Recognition of an AraC effector-binding domain by a nanobody

The starting design was a nanobody (VHH) with no well-defined pose on its target, an AraC effector-binding domain-containing protein from Bacillota. All structures and binding effects described here were predicted by computation, and none was measured in an experiment.

Target sequence: MDYRIVEKDPIRLIAKVEQFLNESIDDSSKVKNEIPGFWERSGKTADFDTLKEHALTEDLYGVCAPISKDRDYFDYGIGMLHDGSQIPAGYQIWEVKPTFWAVFPSIGDSPDCIGETWERIFKEFLPGSNYQMLDDTDFELYPAQKEDDLFCEIWIPVMKKLA

Starting nanobody: EVQLVESGGGLVQPGGSLTLSCAASGFAVEFLNMAWYRQAPGKKRELVAGILNDGSTRYMDSVKGRFTISRDNAKNSVYLQMNSLRAEDTAVYYCAARLNKRVPKKYWGQGTLVTVSS

A model of the two together, with the target as the first chain:
């Protein structure tokens, strides 16, 4: 699959952040509409306009923290690049530490392509490359100016495998 | 595509033991959140036990202390050790996997029948 390796300076975001239950062991209706529902709610409120007012660019980030120490929850944020200045109540600064990233284009016209790209990352990339994924923050990048078929980019933190 | 194949079901007496196996292909199980579900006739499918990619486990209350979920990355498999079986444990047991918390899709095996009867 197509990918690129990028070394990136720290990424700072203004973000709206919610906690989500780790769904691996729960199939109840209260957990089924988590992250997609968050995107939907944010689209129905002034969240995107507020982010844009405080952002350096209009690129959107879907940022996913590692599962919490108690393994029940994780944070997910919808955000935009920020300079660290004052932010409105209800939003927070999310710092993503510098690392090497493997970056994958997710090609398609619907969110289903995101899941398909993740499947190929775990099936094709991780077994077949010299890289391992770190247990750290990962994100989707939704460019404000999309090329043709690009839905988003998936950015995963990586390091080279030990020989 | 993830494929899951359950085995180890059968007929067992109350108080007996059984080990279920779930062989995965298409993905390494160390990247998956895995679980066992069961469905008795005429009932909803229910979560029995789960094992997360970090190795942590969860159990429904009625099986705590009797069932143990485990993972073997070298065999790409997940196991459910069932001890002190009761008639109410009779069900078709399904292995399920989820890639990660960002992808809502679950993968299901075909199921293996466990019958606990005198």
């Amino acid at each position: 699959m197509d990918y690129r390796i990028v070394e990136k300076d720290p990424i700072r975001l203004i973000a709206k952040v919610e906690q989500f239950l780790n769904e691996s062991i729960d199939d109840s209706s209260k957990v089924k509409n988590e992250i997609p529902g968050f995107w939907e709610r944010s689209g129905k409120t002034a969240d995107f306009d507020t982010l844009k007012e405080h952002a350096l660019t209009e690129d959107l980030y879907g940022v996913c923290a590692p599962i919490s120490k108690d393994r029940d929850y994780f944070d997910y944020g919808i955000g935009m690049l920020h300079d660290g200045s004052q932010i409105p109540a209800g939003y927070q600064i999310w710092e993503v530490k510098p690392t090497f990233w493997a970056v994958f284009p997710s090609i398609g016209d619907s969110p289903d392509c995101i899941g398909e790209t993740w499947e190929r990352i775990f099936k094709e990339f991780l077994p077949g490359s010299n890289y391992q994924m770190l247990d750290d923050t990962d994100f989707e990048l939704y460019p404000a100016q999309k090329e043709d078929d690009l839905f988003c980019e998936i950015w995963i933190p990586v390091m080279k495998k030990l020989a | 595509e993830v494929q899951l194949v359950e085995s180890g079901g059968g007929l067992v007496q109350p108080g007996g033991s059984l080990t279920l196996s779930c062989a995965a292909s298409g993905f390494a199980v160390e990247f998956l959140n895995m679980a066992w579900y069961r469905q008795a006739p005429g009932k909803k499918r229910e979560l029995v036990a789960g094992i997360l990619n970090d190795g942590s486990t969860r159990y429904m209350d009625s099986v705590k202390g009797r069932f143990t979920i485990s993972r073997d990355n070298a065999k790409n498999s997940v196991y459910l050790q069932m001890n002190s079986l009761r008639a109410e444990d009779t069900a078709v047991y399904y292995c399920a996997a989820r890639l990660n918390k960002r992808v809502p899709k679950k993968y299901w095996g075909q199921g293996t029948l466990v019958t606990v009867s005198s």

Residues are numbered sequentially along each chain, without an antibody numbering scheme. Every mutation was made in the nanobody, and each mutant was compared with the best design so far, called the template.

1. Lysine 106 in CDR3, which had no reliable contacts, was mutated to tyrosine. Predicted binding was essentially unchanged, and the template was kept. Tyr106 hydrogen-bonded to the backbone of target Glu23 and Ser24, but this brought no net advantage.

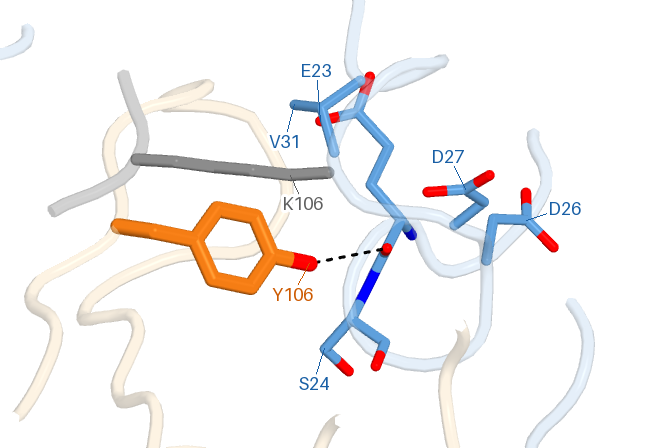
Lysine 106 to tyrosine near target Glu23 and Ser24, with the old side chain gray, the new one orange and target residues blue. Here and below, any dashes link polar atoms that lie close in one sampled model; the text counts only contacts that most of the models share.

2. Phenylalanine 27 to lysine in CDR1 was combined with arginine 102 to tyrosine in CDR3, neither original residue having a defined partner. The predicted effect was negative, and both mutations were discarded. The pose remained uncertain, so contacts could not explain the result.

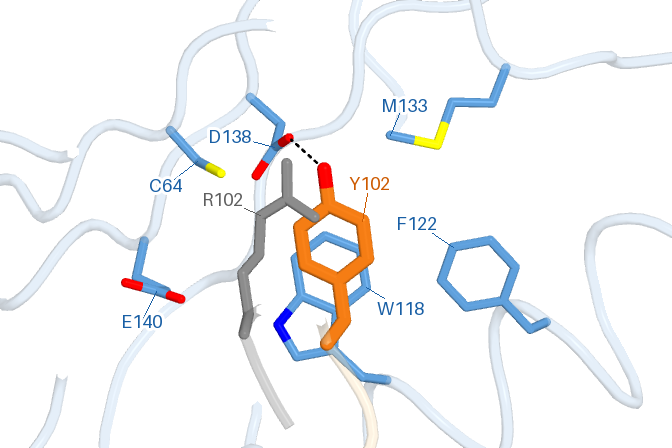
Arginine 102 to tyrosine near target Cys64, Trp118 and Phe122.

3. Arginine 58 to tryptophan in CDR2 and lysine 105 to asparagine in CDR3 replaced two cationic residues without established contacts. The mutant was expected to be a weaker binder and was dropped. It too lacked a dependable pose from which to infer a cause.

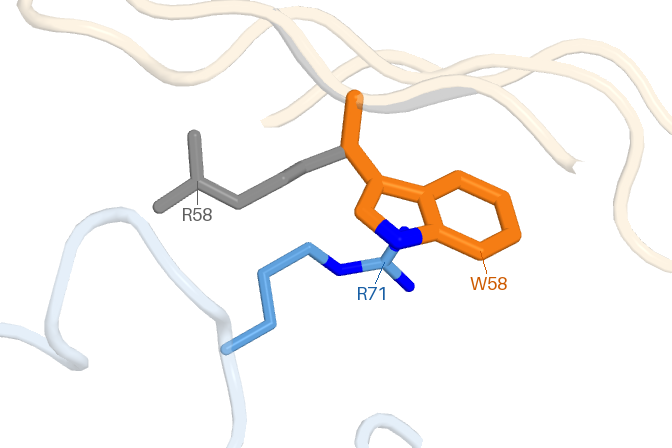
Arginine 58 to tryptophan near target Arg71, with the old binder superimposed on the new pose.

4. Alanine 28 to leucine in CDR1 accompanied arginine 102 to threonine, again at positions with no assigned partners. The pair was predicted to stabilize the complex, and this mutant became the template. A defined pose emerged, with Leu28 against target Pro127 and Thr102 against target Ile35, Cys64 and Tyr76. These largely nonpolar surfaces plausibly suited leucine and a compact, uncharged threonine, although the two contributions were not separated.

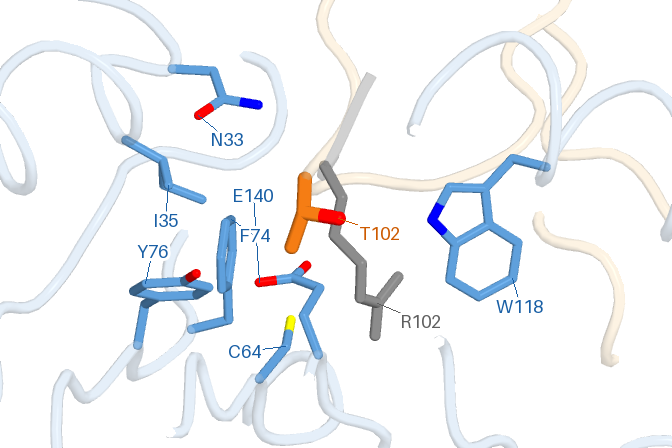
Arginine 102 to threonine near target Ile35, Cys64 and Tyr76.

5. Arginine 58 to glutamine was paired with lysine 101 to threonine in CDR3. Arg58 had rested on target Ile25 and hydrogen-bonded to the backbone of target Arg71. Lys101 had lain against target Cys64, Pro66, Ile67 and Phe74, hydrogen-bonding to the backbone of target Ala65 and, through its own backbone, to target Asn33. The modelled interaction became much weaker, and the template stood. The defined pose disappeared, possibly through the loss of either residue's contacts.

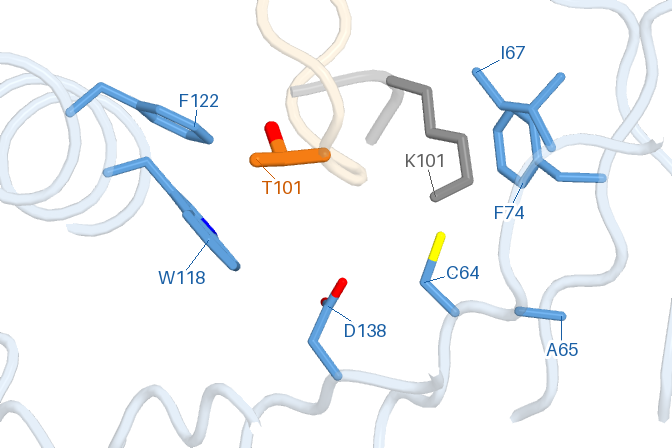
Lysine 101 to threonine near target Cys64, Ala65, Ile67 and Phe74.

6. Lysine 101 to serine came with lysine 106 to glycine. Lys101 had made the contacts just described, while Lys106 had formed a salt bridge with target Glu23. The mutations were predicted to impair binding severely and were not retained. The nanobody could no longer be placed reliably. Lost packing, a lost charge pair and the flexibility of glycine could each have contributed.

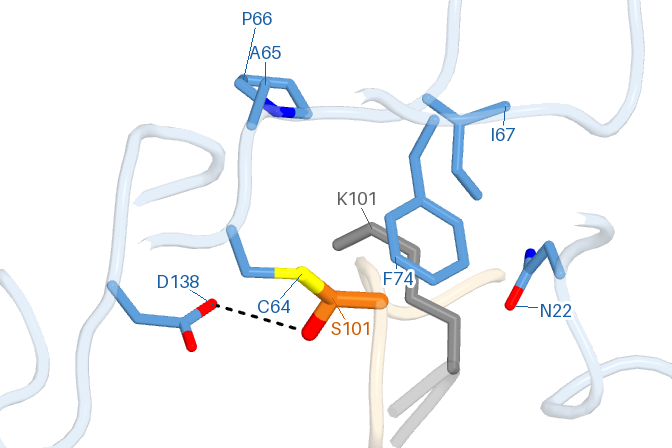
Lysine 101 to serine near target Cys64, Ala65, Pro66 and Ile67.

7. Lysine 101, lying along target residues Cys64 to Ile67 and Phe74, was mutated alone to leucine. The predicted effect was strongly negative, so the template was unchanged. This single mutation sufficed to unsettle the pose. In this template the loop probably depended on the hydrogen bonding or slender shape of lysine, neither of which a branched hydrocarbon supplies.

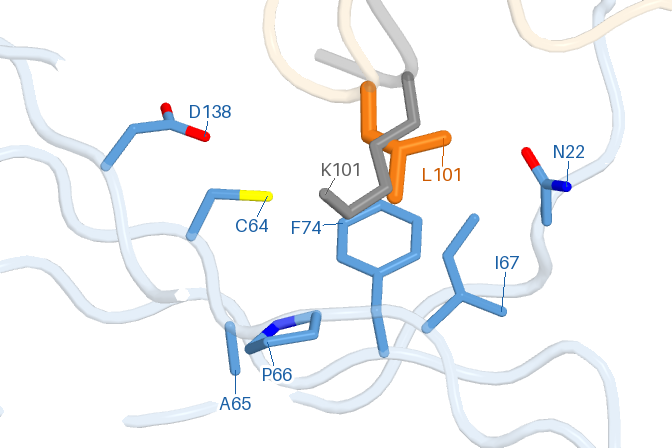
Lysine 101 to leucine near target Cys64, Ala65, Ile67 and Phe74.

8. Arginine 58 to glutamine was combined with valine 103 to methionine in CDR3. Arg58 had engaged target Ile25 and Arg71, and Val103 had touched target Trp118. The pair was predicted to destabilize the complex and was set aside. Gln58 only grazed target Glu23 and Arg71, while Met103 met target Gly115 and Trp118. The lost arginine contacts offered a likely explanation, though a cost from methionine could not be excluded.

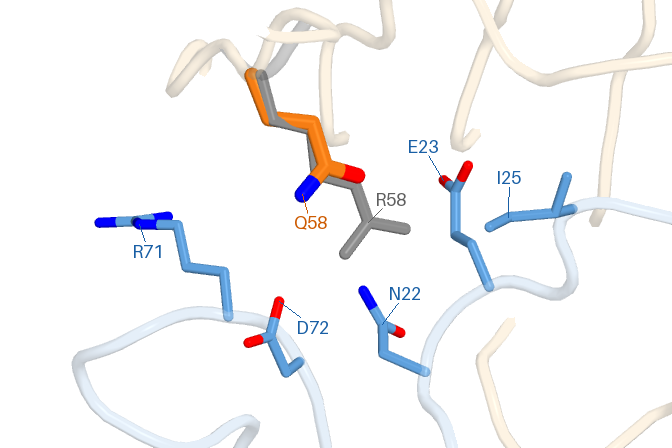
Arginine 58 to glutamine near target Glu23, Ile25 and Arg71.

9. Asparagine 100, a CDR3 residue resting on target Trp118, was mutated to histidine. The modelled interaction became much stronger, and the mutant was adopted as the template. His100 fitted against target Cys64, Trp118 and Asp138 and hydrogen-bonded to that aspartate. Elsewhere, nanobody Tyr37 gained a hydrogen bond to the backbone of target Ser24, and nanobody Val103 reached target Gly115. The imidazole probably suited this mixed site by offering both a flat packing surface and a donor for the carboxylate.

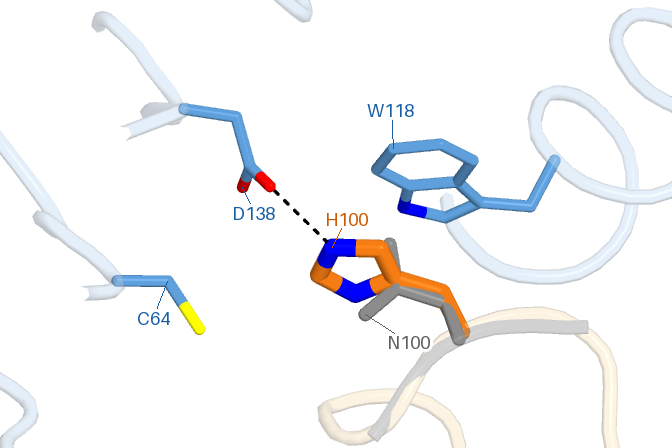
Asparagine 100 to histidine near target Cys64, Trp118 and Asp138.

10. Lysine 105 to histidine and tyrosine 107 to glutamine altered two CDR3 partners of target Glu119, which had formed a salt bridge and a hydrogen bond with it, respectively. The mutant was expected to be a far weaker binder and was rejected. Neither new residue kept a persistent contact, suggesting that engagement of this helical glutamate mattered, although the share of each partner remained unknown.

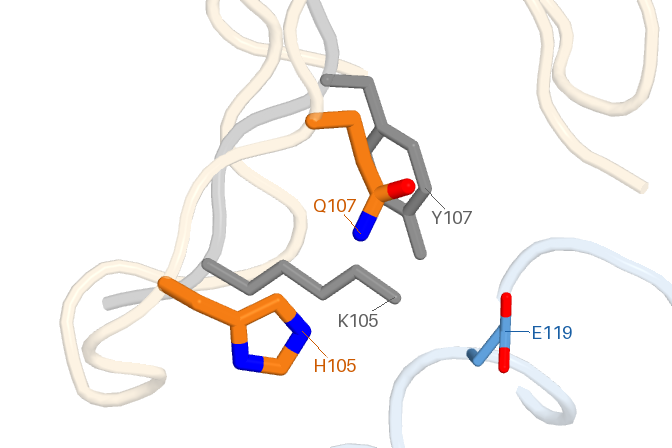
Lysine 105 to histidine and tyrosine 107 to glutamine near target Glu119.

11. Lysine 101 to proline was made together with proline 104 to glutamate. In the current template, Lys101 had touched target Cys64, Pro66, Ile67 and Phe74 without its earlier hydrogen bonds, and the Pro104 backbone had hydrogen-bonded to target Ser28. The predicted effect was about neutral, and the template stayed. Pro101 retained contact with target Cys64, Ile67 and Phe74, and Glu104 met target Asn33, while nanobody Tyr37 and Lys106 lost their hydrogen bonds to the target Ser24 backbone. Proline may have been tolerated because it preserved most of the packing while restraining the loop.

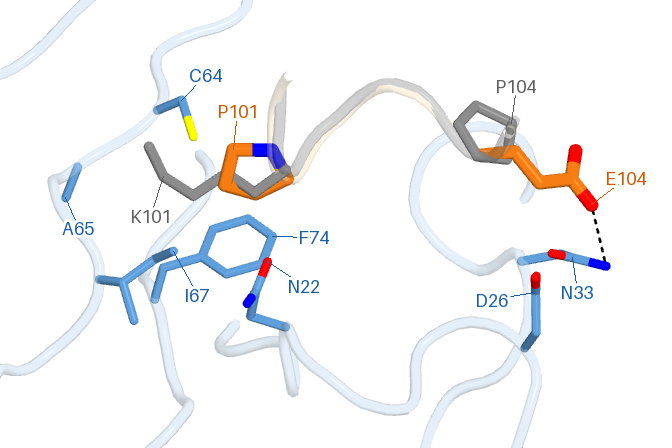
Lysine 101 to proline and proline 104 to glutamate near target Asn33, Cys64, Ile67 and Phe74.

12. Phenylalanine 31 to tyrosine in CDR1 was paired with lysine 101 to proline. Phe31 had covered target Phe122, Leu126 and Pro127, and Lys101 the patch around target Ile67. The mutations were predicted to improve binding, and both entered the template. Tyr31 lay against target Phe122, Leu126, Gln132 and Met133, and Pro101 against target Cys64, Ile67 and Phe74. Nanobody Val2 now met target Lys123 and nanobody Asn53 hydrogen-bonded to target Asp135, although both bonds to target Ser24 were again lost. The longer reach of tyrosine may have helped, but it was never tested without the proline.

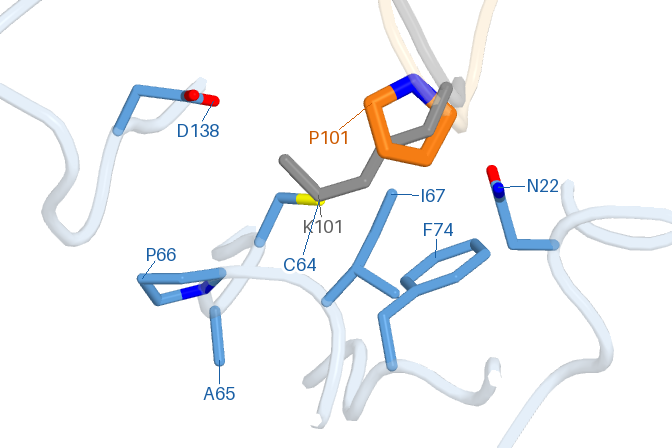
Lysine 101 to proline near target Cys64, Ile67 and Phe74.

13. Glycine 26 to lysine in CDR1 accompanied leucine 99 to tyrosine in CDR3. Gly26 had only brushed target Phe122 and Lys123, whereas Leu99 had sat against target Glu119 and Phe122. The pair was predicted to destabilize the complex greatly and was discarded. Lys26 remained peripheral and Tyr99 kept the partners of leucine, but nanobody Pro101 parted from target Cys64. The larger ring may have displaced CDR3, though its effect was not isolated.

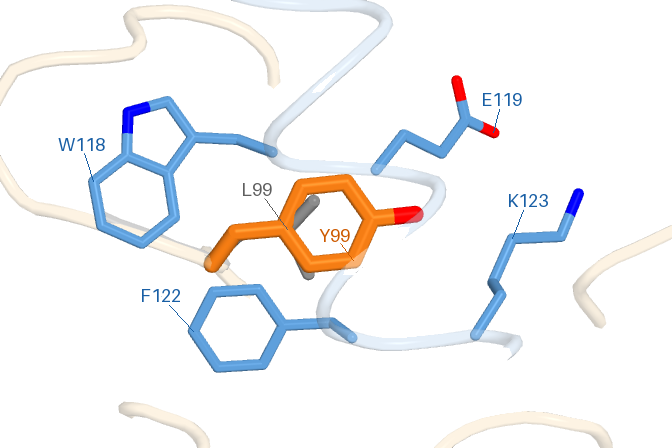
Leucine 99 to tyrosine near target Trp118, Glu119 and Phe122.

14. Aspartate 54 to serine and threonine 57 to isoleucine were introduced in CDR2. Asp54 had been close to the like charge of target Asp135, and Thr57 had no lasting contact. The modelled interaction was about as strong as before, and neither mutation was carried forward. Ser54 made only glancing contact with target Asp135, and Ile57 found no steady partner. Repulsion between the aspartates was therefore probably a minor burden.

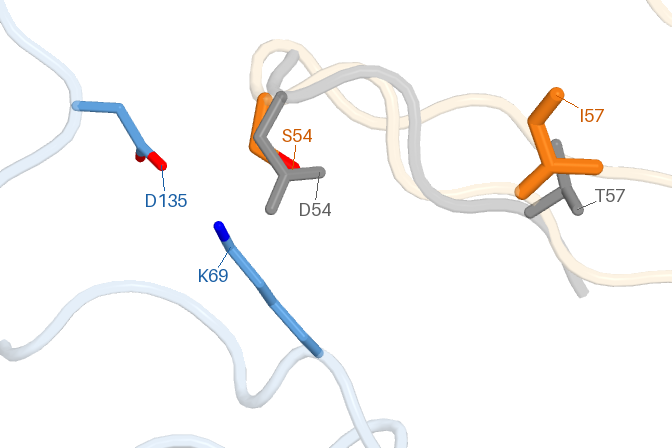
Aspartate 54 to serine and threonine 57 to isoleucine near target Lys69 and Asp135.

15. Leucine 99, seated on target Glu119 and Phe122, was mutated alone to tryptophan. The mutation was predicted to impair binding sharply, and the template was retained. Trp99 additionally reached target Trp118 and Lys123, nanobody Leu47 met target Glu23, and nanobody Asp54 formed a salt bridge with target Lys69. However, nanobody Phe27 left target Phe122 and Lys123, and nanobody Pro101 left target Cys64. The bulky indole apparently gained its contacts at the expense of more valuable packing nearby.

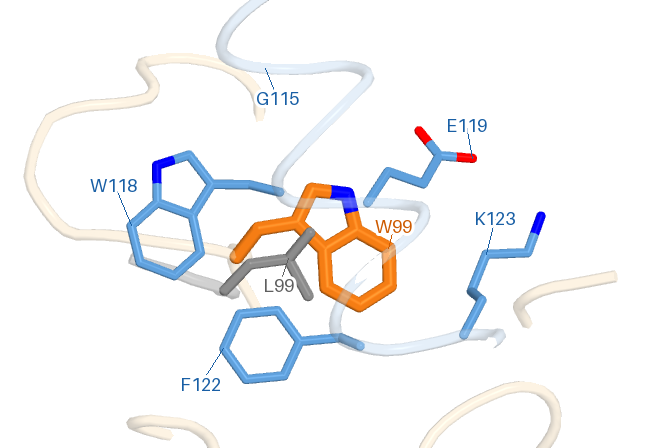
Leucine 99 to tryptophan near target Trp118, Glu119, Phe122 and Lys123.

The best design overall was mutant 12, which differed from the starting nanobody by Leu28, Tyr31, His100, Pro101 and Thr102. It had a confidently modelled interface and was expected to be a much stronger binder than the start.

Final nanobody: EVQLVESGGGLVQPGGSLTLSCAASGFLVEYLNMAWYRQAPGKKRELVAGILNDGSTRYMDSVKGRFTISRDNAKNSVYLQMNSLRAEDTAVYYCAARLHPTVPKKYWGQGTLVTVSS

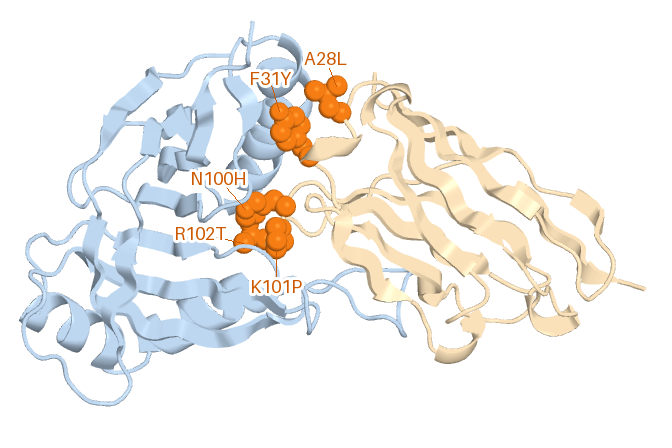
The final complex, with the target pale blue, the nanobody pale orange and the side chains that differ from the start as orange spheres.

The predictions favored an interface centered on CDR3. The clearest single gain came from histidine at nanobody position 100, a polar ring matched to target Trp118 and Asp138. Beside it, compact Pro101 and Thr102 covered target Cys64, Ile67, Phe74, Ile35 and Tyr76. In CDR1, aromatic or aliphatic side chains at positions 27, 28 and 31 covered the target surface around Phe122, Leu126 and Pro127. Cationic and hydrogen-bonding groups completed the fit, with nanobody Arg98 and Lys106 facing target Glu23, and nanobody Lys105 and Tyr107 facing target Glu119.

The predictions disfavored large aromatics in place of nanobody Leu99 and the joint replacement of Lys105 and Tyr107. Before His100 was present, they also disfavored leucine at position 101, as well as double mutants that put serine or threonine there or removed Arg58. Overall, they favored side chains that matched the local chemistry of the target without dislodging neighboring contacts.